# Antibody Fv design against a Rhodobacterales phasin

The target is a phasin protein from Rhodobacterales.

Target sequence: MSDLELFTKAMHGAAELVDRYGEEFLPAFIAMEEQVRIAQQQSTAMSRALATAKEMAAKSRRSKSYQR

Starting Fv, with each chain numbered sequentially: VH: QVQLPESGPRLVKPSETLSLTCSVSGESISNSYYVWTWIRQHPGKGLEWIGNILRNGKTYYSPSLKTRLTISIDTSKNQFYLRLNSATAADTAVYYCARKAIGSPDQPLNLGALDVWGQGTTVTVSS VL: DIVMTQSPLSLPVTPGEPASISCRSSQSLPEVAGFSLLDWYLQKPGQSPQLLIYLASRRLSGVPDRFSGSGSGTYFTLKISRVEAEDVGVYYCMQNIHRPYTFGQGTKVEIK

Folding the sequences together gives this model.
């Protein structure tokens, strides 16, 4: 189970705890929301890194061409 | 390093108020990941949950103690408190404060385990 | 109130041998993301309780891997694969989902 899948399930469970048992469990829901956000960021990190590298390479080619 | 020393009178007379302080050191009591807890341990018996308090002052009490019980928090002093009115011999116990962890960064799936405990203070209710 | 019942109440062990402690709840403990809100604590002689296991099966950081927890619903088990002298003390299970939160009566583990 991926971190995103795990923390999404945990977030839904924490929401049920808040509904059933009240505010004492609200910190759990807030914490699990943050973990989902972190996991979402990590799941796109490779794509974002590769896009950045492609942009940097393109920028370097434009610089060399301008200097010519 | 987090520590939760308990303090207060060790001897309480029957009918008087049992009053304890938990001083939180090494972290802020208003940290959003934690709920603050009182537990007691009767002589020759197991552990009993007394109540919890959130950083915003919301409390949850054991039904058996609720009518006599007040838990309060002072975030500016980094302390939370126990008051138990109309003490009887049945209230003689070792009293612990504890930290209830809910989704802390180092235990993100923890949903309320008591991960830090004070050293405990013995309170005797006796004439 | 959910009553937590531990067995055995006293557990003399020989060092190096396994130990097993059970904890039974009077009601099924609901699950969150497949986990039960069931803790195990050890109170060593003269000390405060310390957390070993949370969510029935997750070890707290720094707890040796000879400790393992399992179970769901109404029946939970703590196992120590090879008991060491430092493992003596009273073990408590605790459910922390339904208020009032409740502990088992304790299992005293001692070297025989």
């Amino acid at each position: 189970m991926s971190d995103l899948e795990l923390f999404t399930k945990a977030m839904h469970g924490a929401a049920e705890l808040v509904d059933r048992y009240g505010e004492e469990f609200l910190p759990a829901f807030i914490a699990m929301e943050e973990q989902v956000r972190i996991a979402q960021q990590q799941s796109t990190a490779m794509s974002r890194a590769l896009a950045t590298a492609k942009e940097m390479a393109a920028k370097s080619r434009r610089s060399k061409s301008y200097q010519r | 390093q987090v520590q939760l020393p308990e303090s207060g009178p060790r001897l309480v007379k029957p009918s008087e108020t049992l009053s304890l302080t938990c001083s939180v050191s090494g972290e802020s009591i208003s940290n959003s990941y934690y709920v603050w807890t009182w537990i007691r341990q009767h002589p020759g018996k197991g552990l009993e949950w007394i109540g919890n308090i959130l950083r915003n002052g919301k409390t949850y009490y054991s039904p058996s103690l609720k009518t006599r019980l007040t838990i309060s928090i002072d975030t500016s002093k980094n302390q939370f408190y126990l008051r138990l009115n109309s003490a009887t011999a049945a209230d003689t116990a070792v009293y612990y404060c504890a930290r209830k962890a809910i989704g802390s960064p180092d235990q993100p799936l923890n949903l309320g385990a008591l991960d830090v405990w004070g050293q405990g203070t013995t309170v005797t209710v006796s004439s | 109130d959910i009553v937590m019942t531990q067995s055995p109440l006293s557990l003399p062990v020989t060092p190096g041998e396994p130990a097993s402690i059970s904890c039974r709840s009077s009601q099924s403990l609901p699950e969150v993301a497949g986990f039960s809100l069931l803790d195990w604590y050890l109170q060593k002689p003269g000390q405060s309780p310390q957390l070993l296991i949370y969510l029935a099966s997750r070890r707290l950081s720094g707890v040796p891997d000879r400790f393992s927890g399992s179970g769901s619903g109404t029946y939970f088990t703590l196992k120590i694969s090879r008991v060491e002298a430092e493992d003596v003390g009273v073990y408590y299970c605790m459910q922390n989902i339904h208020r009032p939160y409740t502990f088992g009566q304790g299992t005293k583990v001692e070297i025989k």

All structures and effects described here are computational predictions, not experimental measurements.

## The CDR3 loops and light CDR1

The first variant combines light Ile97→Trp and His98→Ile. Ile97 lies against target Leu17 and Tyr21, and His98 against Tyr21. Predicted binding is greatly reduced, and the starting design remains the parent sequence. Both new residues touch Tyr21, but Trp97 trades Leu17 for target Arg20. The indole may be too bulky here, though neither substitution is tested alone.

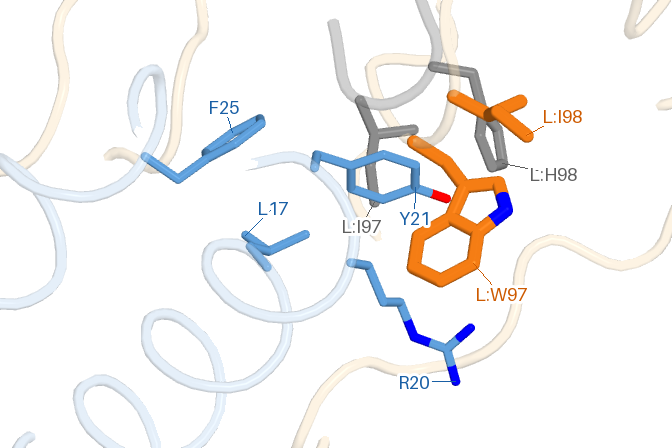
Light Ile97→Trp and His98→Ile near target Leu17, Arg20 and Tyr21, with old side chains in gray, new ones in orange and target residues in blue. Only one of the repeated predictions is pictured each time, with dashes for its possible hydrogen bonds; the discussion ignores those that don't recur across predictions.

Heavy Gly103→Val is paired with light Phe35→Trp. The original residues only graze target Ala31 and Leu6, respectively. This pair is predicted to be very damaging and is dropped. Val103 meets target Ala28 and Ala31, and Trp35 covers Leu6, Lys9 and Ala10, but light Ala33, Ile97 and Tyr101 each lose packing. The added bulk may displace neighbouring loops.

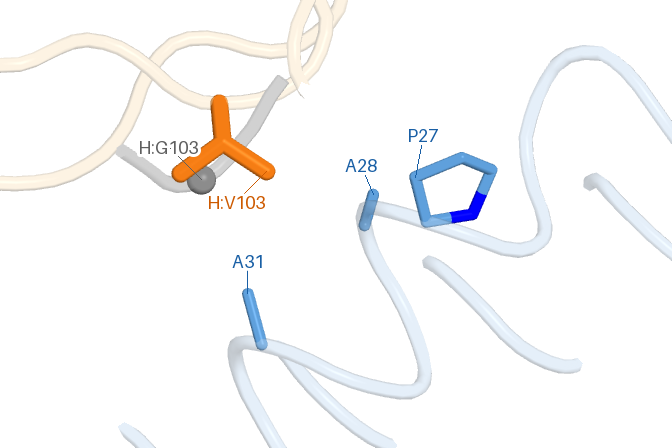
Heavy Gly103→Val beside target Pro27, Ala28 and Ala31.

Heavy Ile102→Pro changes a CDR3 residue resting on target Pro27 and Ala28. Predicted binding is improved, and this variant becomes the parent sequence. Proline keeps both contacts and adds Ala31, while heavy Tyr33 and Val35 gain packing on the same helix. A better nonpolar fit plausibly outweighs the losses, which include the salt bridge from heavy Lys100 to target Glu24.

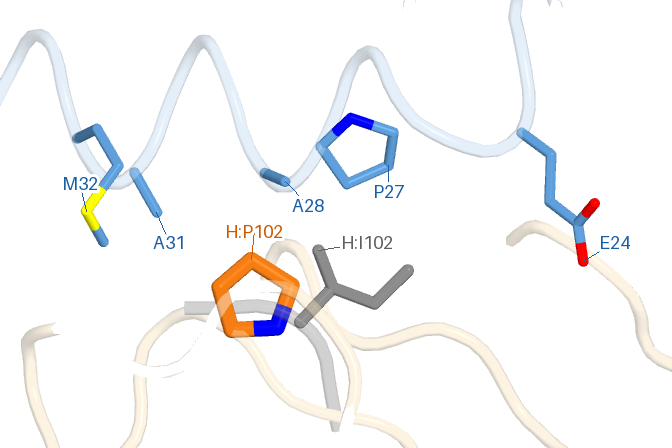
Heavy Ile102→Pro with target Pro27, Ala28 and Ala31.

## Around target Glu24 and Leu17

Light Arg99→Lys replaces a residue that forms a salt bridge with target Glu24 and a hydrogen bond to the Tyr21 backbone. The substitution is predicted to weaken binding and is not kept. Lysine preserves the salt bridge but not the hydrogen bond, and heavy Lys58 leaves target Glu23. Retaining the charge is apparently not enough, although these contacts may not be the explanation.

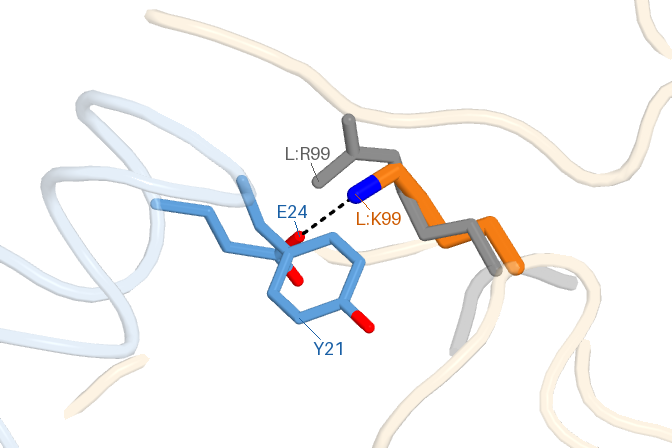
Light Arg99→Lys next to target Tyr21 and Glu24.

The next variant carries heavy Leu111→Asp and light Arg58→Glu. Leu111 sits against target Leu17 and Met32, while Arg58 just brushes Leu6. Predicted binding is sharply reduced, so the parent sequence stands. Asp111 only skims target Ala14, Leu17, Phe25 and Ala28, and Glu58 has no lasting contact. Placing a carboxylate among nonpolar side chains is the likelier cost, though the two effects cannot be separated.

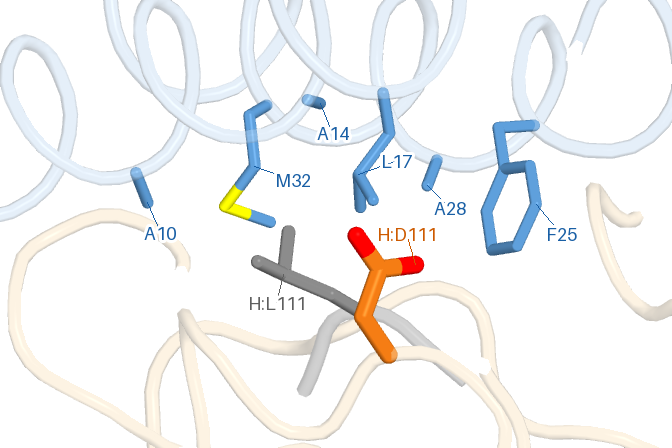
Heavy Leu111→Asp among target Leu17, Phe25, Ala28 and Met32.

Heavy Tyr60→Ala removes a CDR2 ring that lies on target Glu24 and hydrogen-bonds to its backbone. The change is predicted to be tolerated, with no clear gain, and is not adopted. Alanine hardly reaches Glu24, but heavy Lys100 regains its salt bridge there, which may compensate.

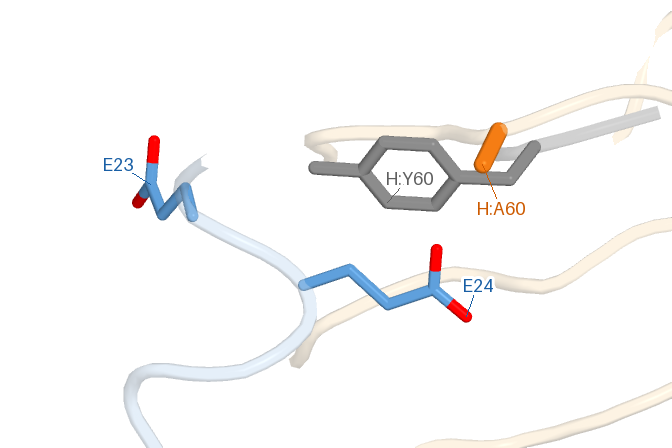
Heavy Tyr60→Ala beside target Glu23 and Glu24.

## Heavy CDR1 and the CDR3 loops

Heavy Ser32→Arg comes with light Ile97→Val. Ser32 has no stable target contact, whereas Ile97 touches Leu17 and Tyr21. Together they are predicted to strengthen binding, and both enter the parent sequence. Arg32 reaches target Ile30, and Val97 stays on Tyr21 while releasing Leu17. Heavy Lys100 bridges to Glu24 again, and the heavy Gly103 backbone hydrogen-bonds to target Gln35. The benefit could come from wider coverage of the helix, an easier fit for valine, or both.

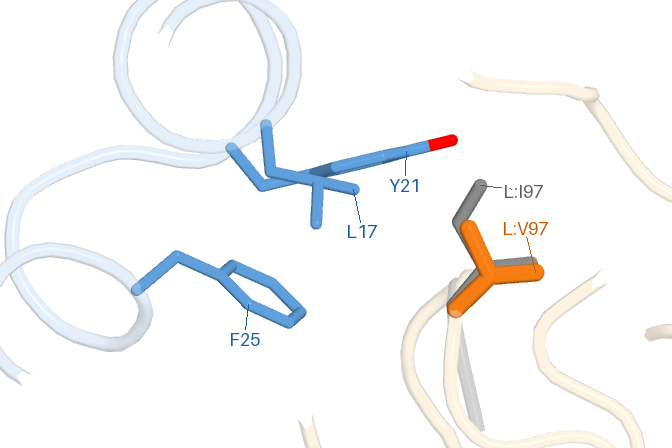
Light Ile97→Val near target Leu17, Tyr21 and Phe25.

Light Tyr101→Ile alters a residue that both packs against and hydrogen-bonds to target Glu24. Predicted binding is essentially unchanged, and tyrosine stays. Isoleucine makes only glancing contact, while light Ala33 picks up target Ala10. Glu24 has several other partners, which may make this one dispensable.

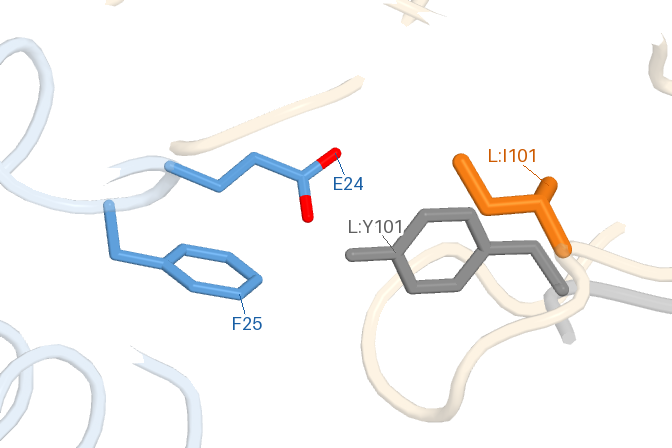
Light Tyr101→Ile with target Glu24 and Phe25.

Heavy Pro102→Phe and Asn110→Leu are made together in CDR3. Pro102 now contacts target Ala28 and Ala31, and Asn110 grazes Met32. The combination is predicted to be advantageous and becomes the parent sequence. Phe102 spans target Phe25, Pro27 and Ala28, heavy Lys100 gains packing on Phe25, and Leu110 remains marginal. The contacts point to the aromatic ring covering a nonpolar patch, but a contribution from leucine cannot be excluded.

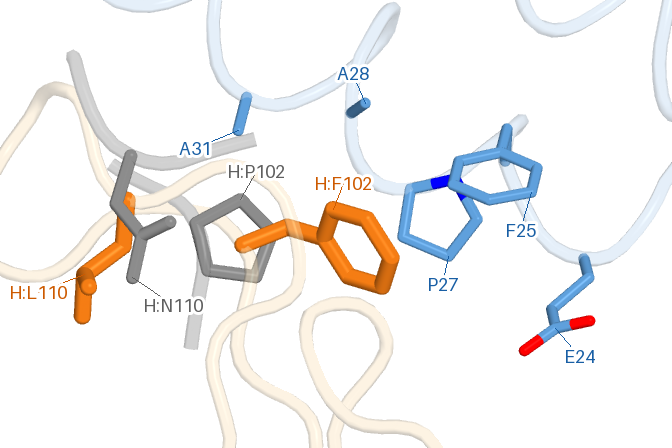
Heavy Pro102→Phe and Asn110→Leu, with target Phe25, Pro27, Ala28 and Ala31.

Heavy Val35→Lys changes a CDR1 residue nestled against target Glu24. Predicted binding is reduced, and valine is retained. Lysine touches Glu24 and Pro27 and hydrogen-bonds to the Glu24 backbone, but forms no salt bridge. Heavy Tyr60 loses its bond to that backbone, and heavy Lys100 leaves Phe25. The long, charged side chain may crowd an already well-occupied site.

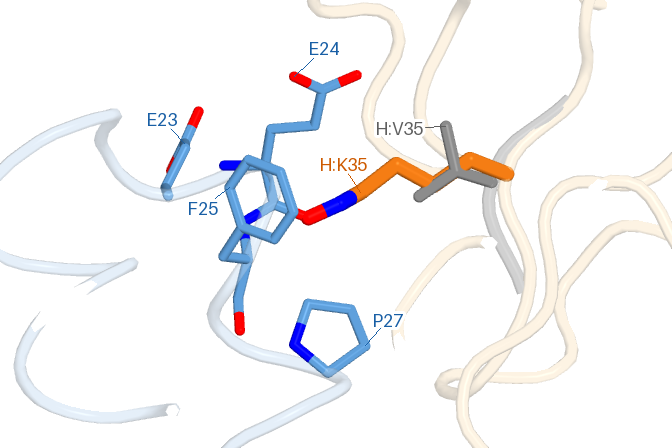
Heavy Val35→Lys near target Glu24, Phe25 and Pro27.

Heavy Tyr33→Thr is combined with heavy Gly103→Pro. Tyr33 covers target Ile30 and Ala31, and Gly103 lightly touches Ala31. The pair is predicted to weaken binding and is set aside. Pro103 packs against Ala31 and Met32, but Thr33 only brushes Pro27. Either the missing aromatic surface or a stiffer CDR3 backbone could be responsible.

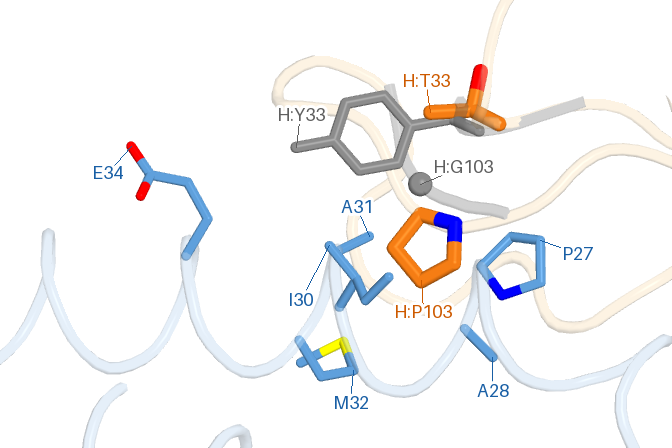
Heavy Tyr33→Thr and Gly103→Pro along target Pro27, Ile30, Ala31 and Met32.

## The pocket around target Glu24

Heavy Tyr60→Glu revisits the tyrosine that rests on target Glu24 and bonds to its backbone. Predicted binding is about the same, leaving the parent sequence in place. The new carboxylate sits close to the like-charged Glu24, and light Arg99 loses its salt bridge. The contacts do not explain the absence of a penalty, but the result matches the tolerance of alanine here.

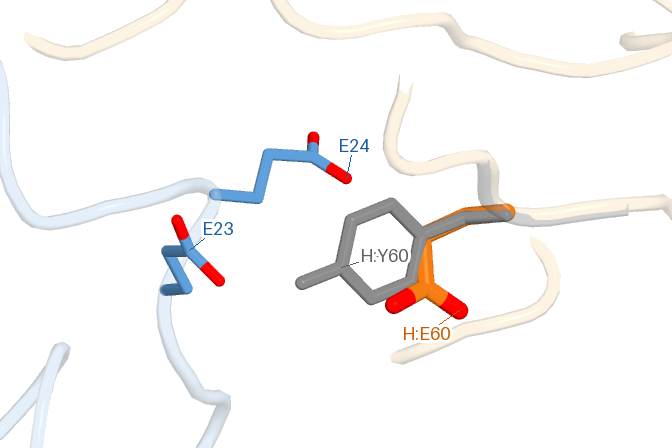
Heavy Tyr60→Glu beside target Glu23 and Glu24.

Light Arg99→Phe replaces the arginine linking target Glu24 and the Tyr21 backbone. This substitution is predicted to be tolerated, without enough benefit to be carried forward. Phenylalanine makes no persistent contact, but light His98 gains a hydrogen bond to Tyr21, possibly offsetting the loss. Arginine thus appears replaceable, and the penalty for lysine in an earlier parent sequence cannot simply reflect a need for its bonds.

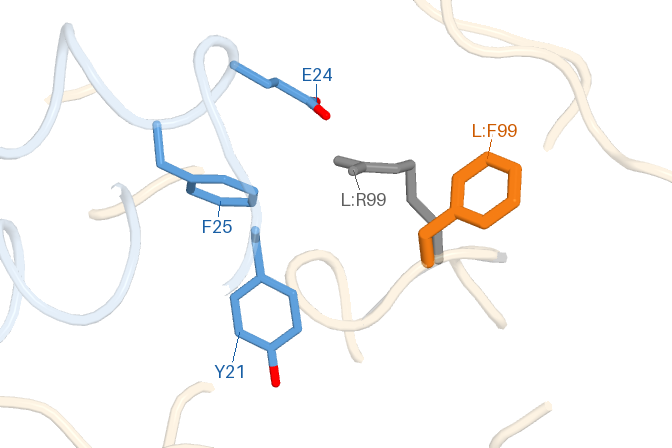
Light Arg99→Phe near target Tyr21, Glu24 and Phe25.

Heavy Asn52→Gln accompanies heavy Phe102→Ile. Asn52 hydrogen-bonds to target Glu24, and Phe102 lies across Phe25, Pro27 and Ala28. Predicted binding is reduced, and neither change is kept. Gln52 maintains the hydrogen bond, while Ile102 trades Pro27 for Glu24. Heavy Val35 and Tyr60 lose contacts with Glu24. The result fits isoleucine's earlier showing against proline, though the longer glutamine may also disturb the pocket.

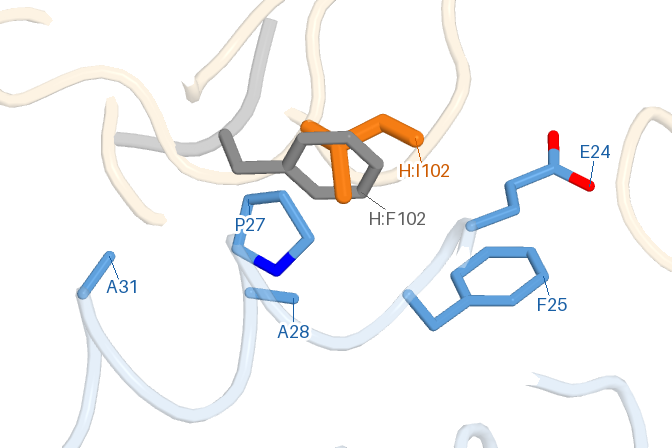
Heavy Phe102→Ile with target Glu24, Phe25, Pro27 and Ala28.

Heavy Lys100→Asn is paired with light Arg99→Met. Both original residues form salt bridges with target Glu24; Lys100 also touches Phe25, and Arg99 bonds to the Tyr21 backbone. The variant is predicted to be severely damaging and is discarded. Asn100 has no stable contact, and Met99 scarcely reaches Glu24. Since replacing Arg99 alone can be tolerated, the likely cause is losing Lys100 or leaving Glu24 without either positive partner.

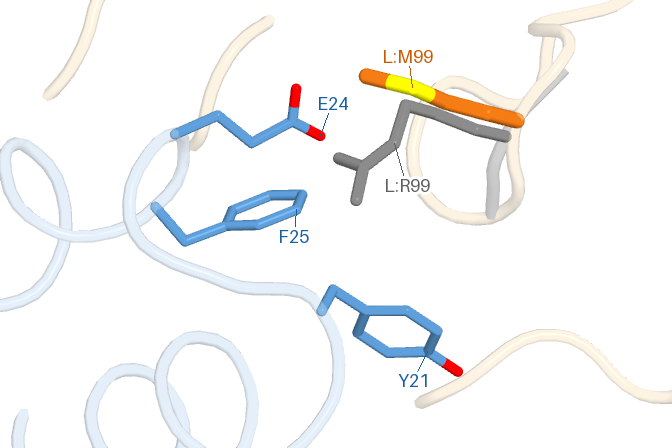
Light Arg99→Met near target Tyr21, Glu24 and Phe25.

## The resulting interface

The best design carries heavy Ser32→Arg, Ile102→Phe (by way of proline) and Asn110→Leu, plus light Ile97→Val. Its predicted binding is greatly improved over the start, and its interface is modelled with confidence.

Final sequence: VH: QVQLPESGPRLVKPSETLSLTCSVSGESISNRYYVWTWIRQHPGKGLEWIGNILRNGKTYYSPSLKTRLTISIDTSKNQFYLRLNSATAADTAVYYCARKAFGSPDQPLLLGALDVWGQGTTVTVSS VL: DIVMTQSPLSLPVTPGEPASISCRSSQSLPEVAGFSLLDWYLQKPGQSPQLLIYLASRRLSGVPDRFSGSGSGTYFTLKISRVEAEDVGVYYCMQNVHRPYTFGQGTKVEIK

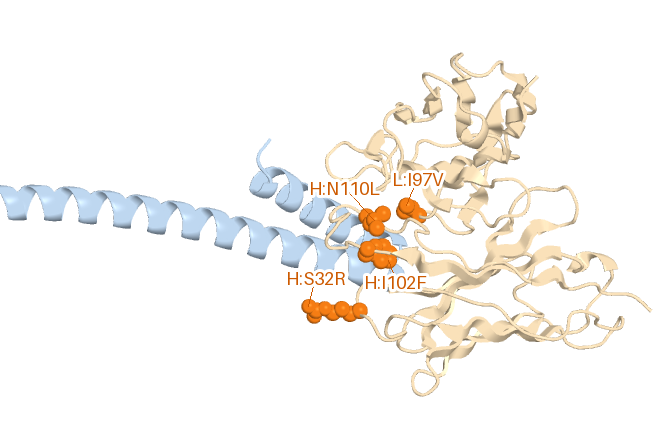
The final complex, with the target in pale blue, the Fv in pale orange and side chains that differ from the start as orange spheres.

The predictions favor nonpolar coverage of the target's helices. The best design has phenylalanine at heavy 102 over target Phe25, Pro27 and Ala28, tyrosine at heavy 33 over Ile30 and Ala31, and leucine at heavy 111 against Ala28 and Met32. Compact valines suit heavy 35, against target Glu24, and light 97, against Tyr21 and Phe25.

Target Glu24 is the polar centre and appears to want hydrogen-bond donors, such as heavy Asn52, and at least one positive partner, with heavy Lys100 the one to preserve. Heavy Tyr60, light Arg99 and light Tyr101 can each be replaced at little predicted cost.

The predictions argue against lysine at heavy 35 or light 99. On the less certain evidence of paired substitutions, they also disfavor an acid at heavy 111, tryptophan at light 35 or 97, replacing heavy Gly103, and removing both positive charges beside target Glu24.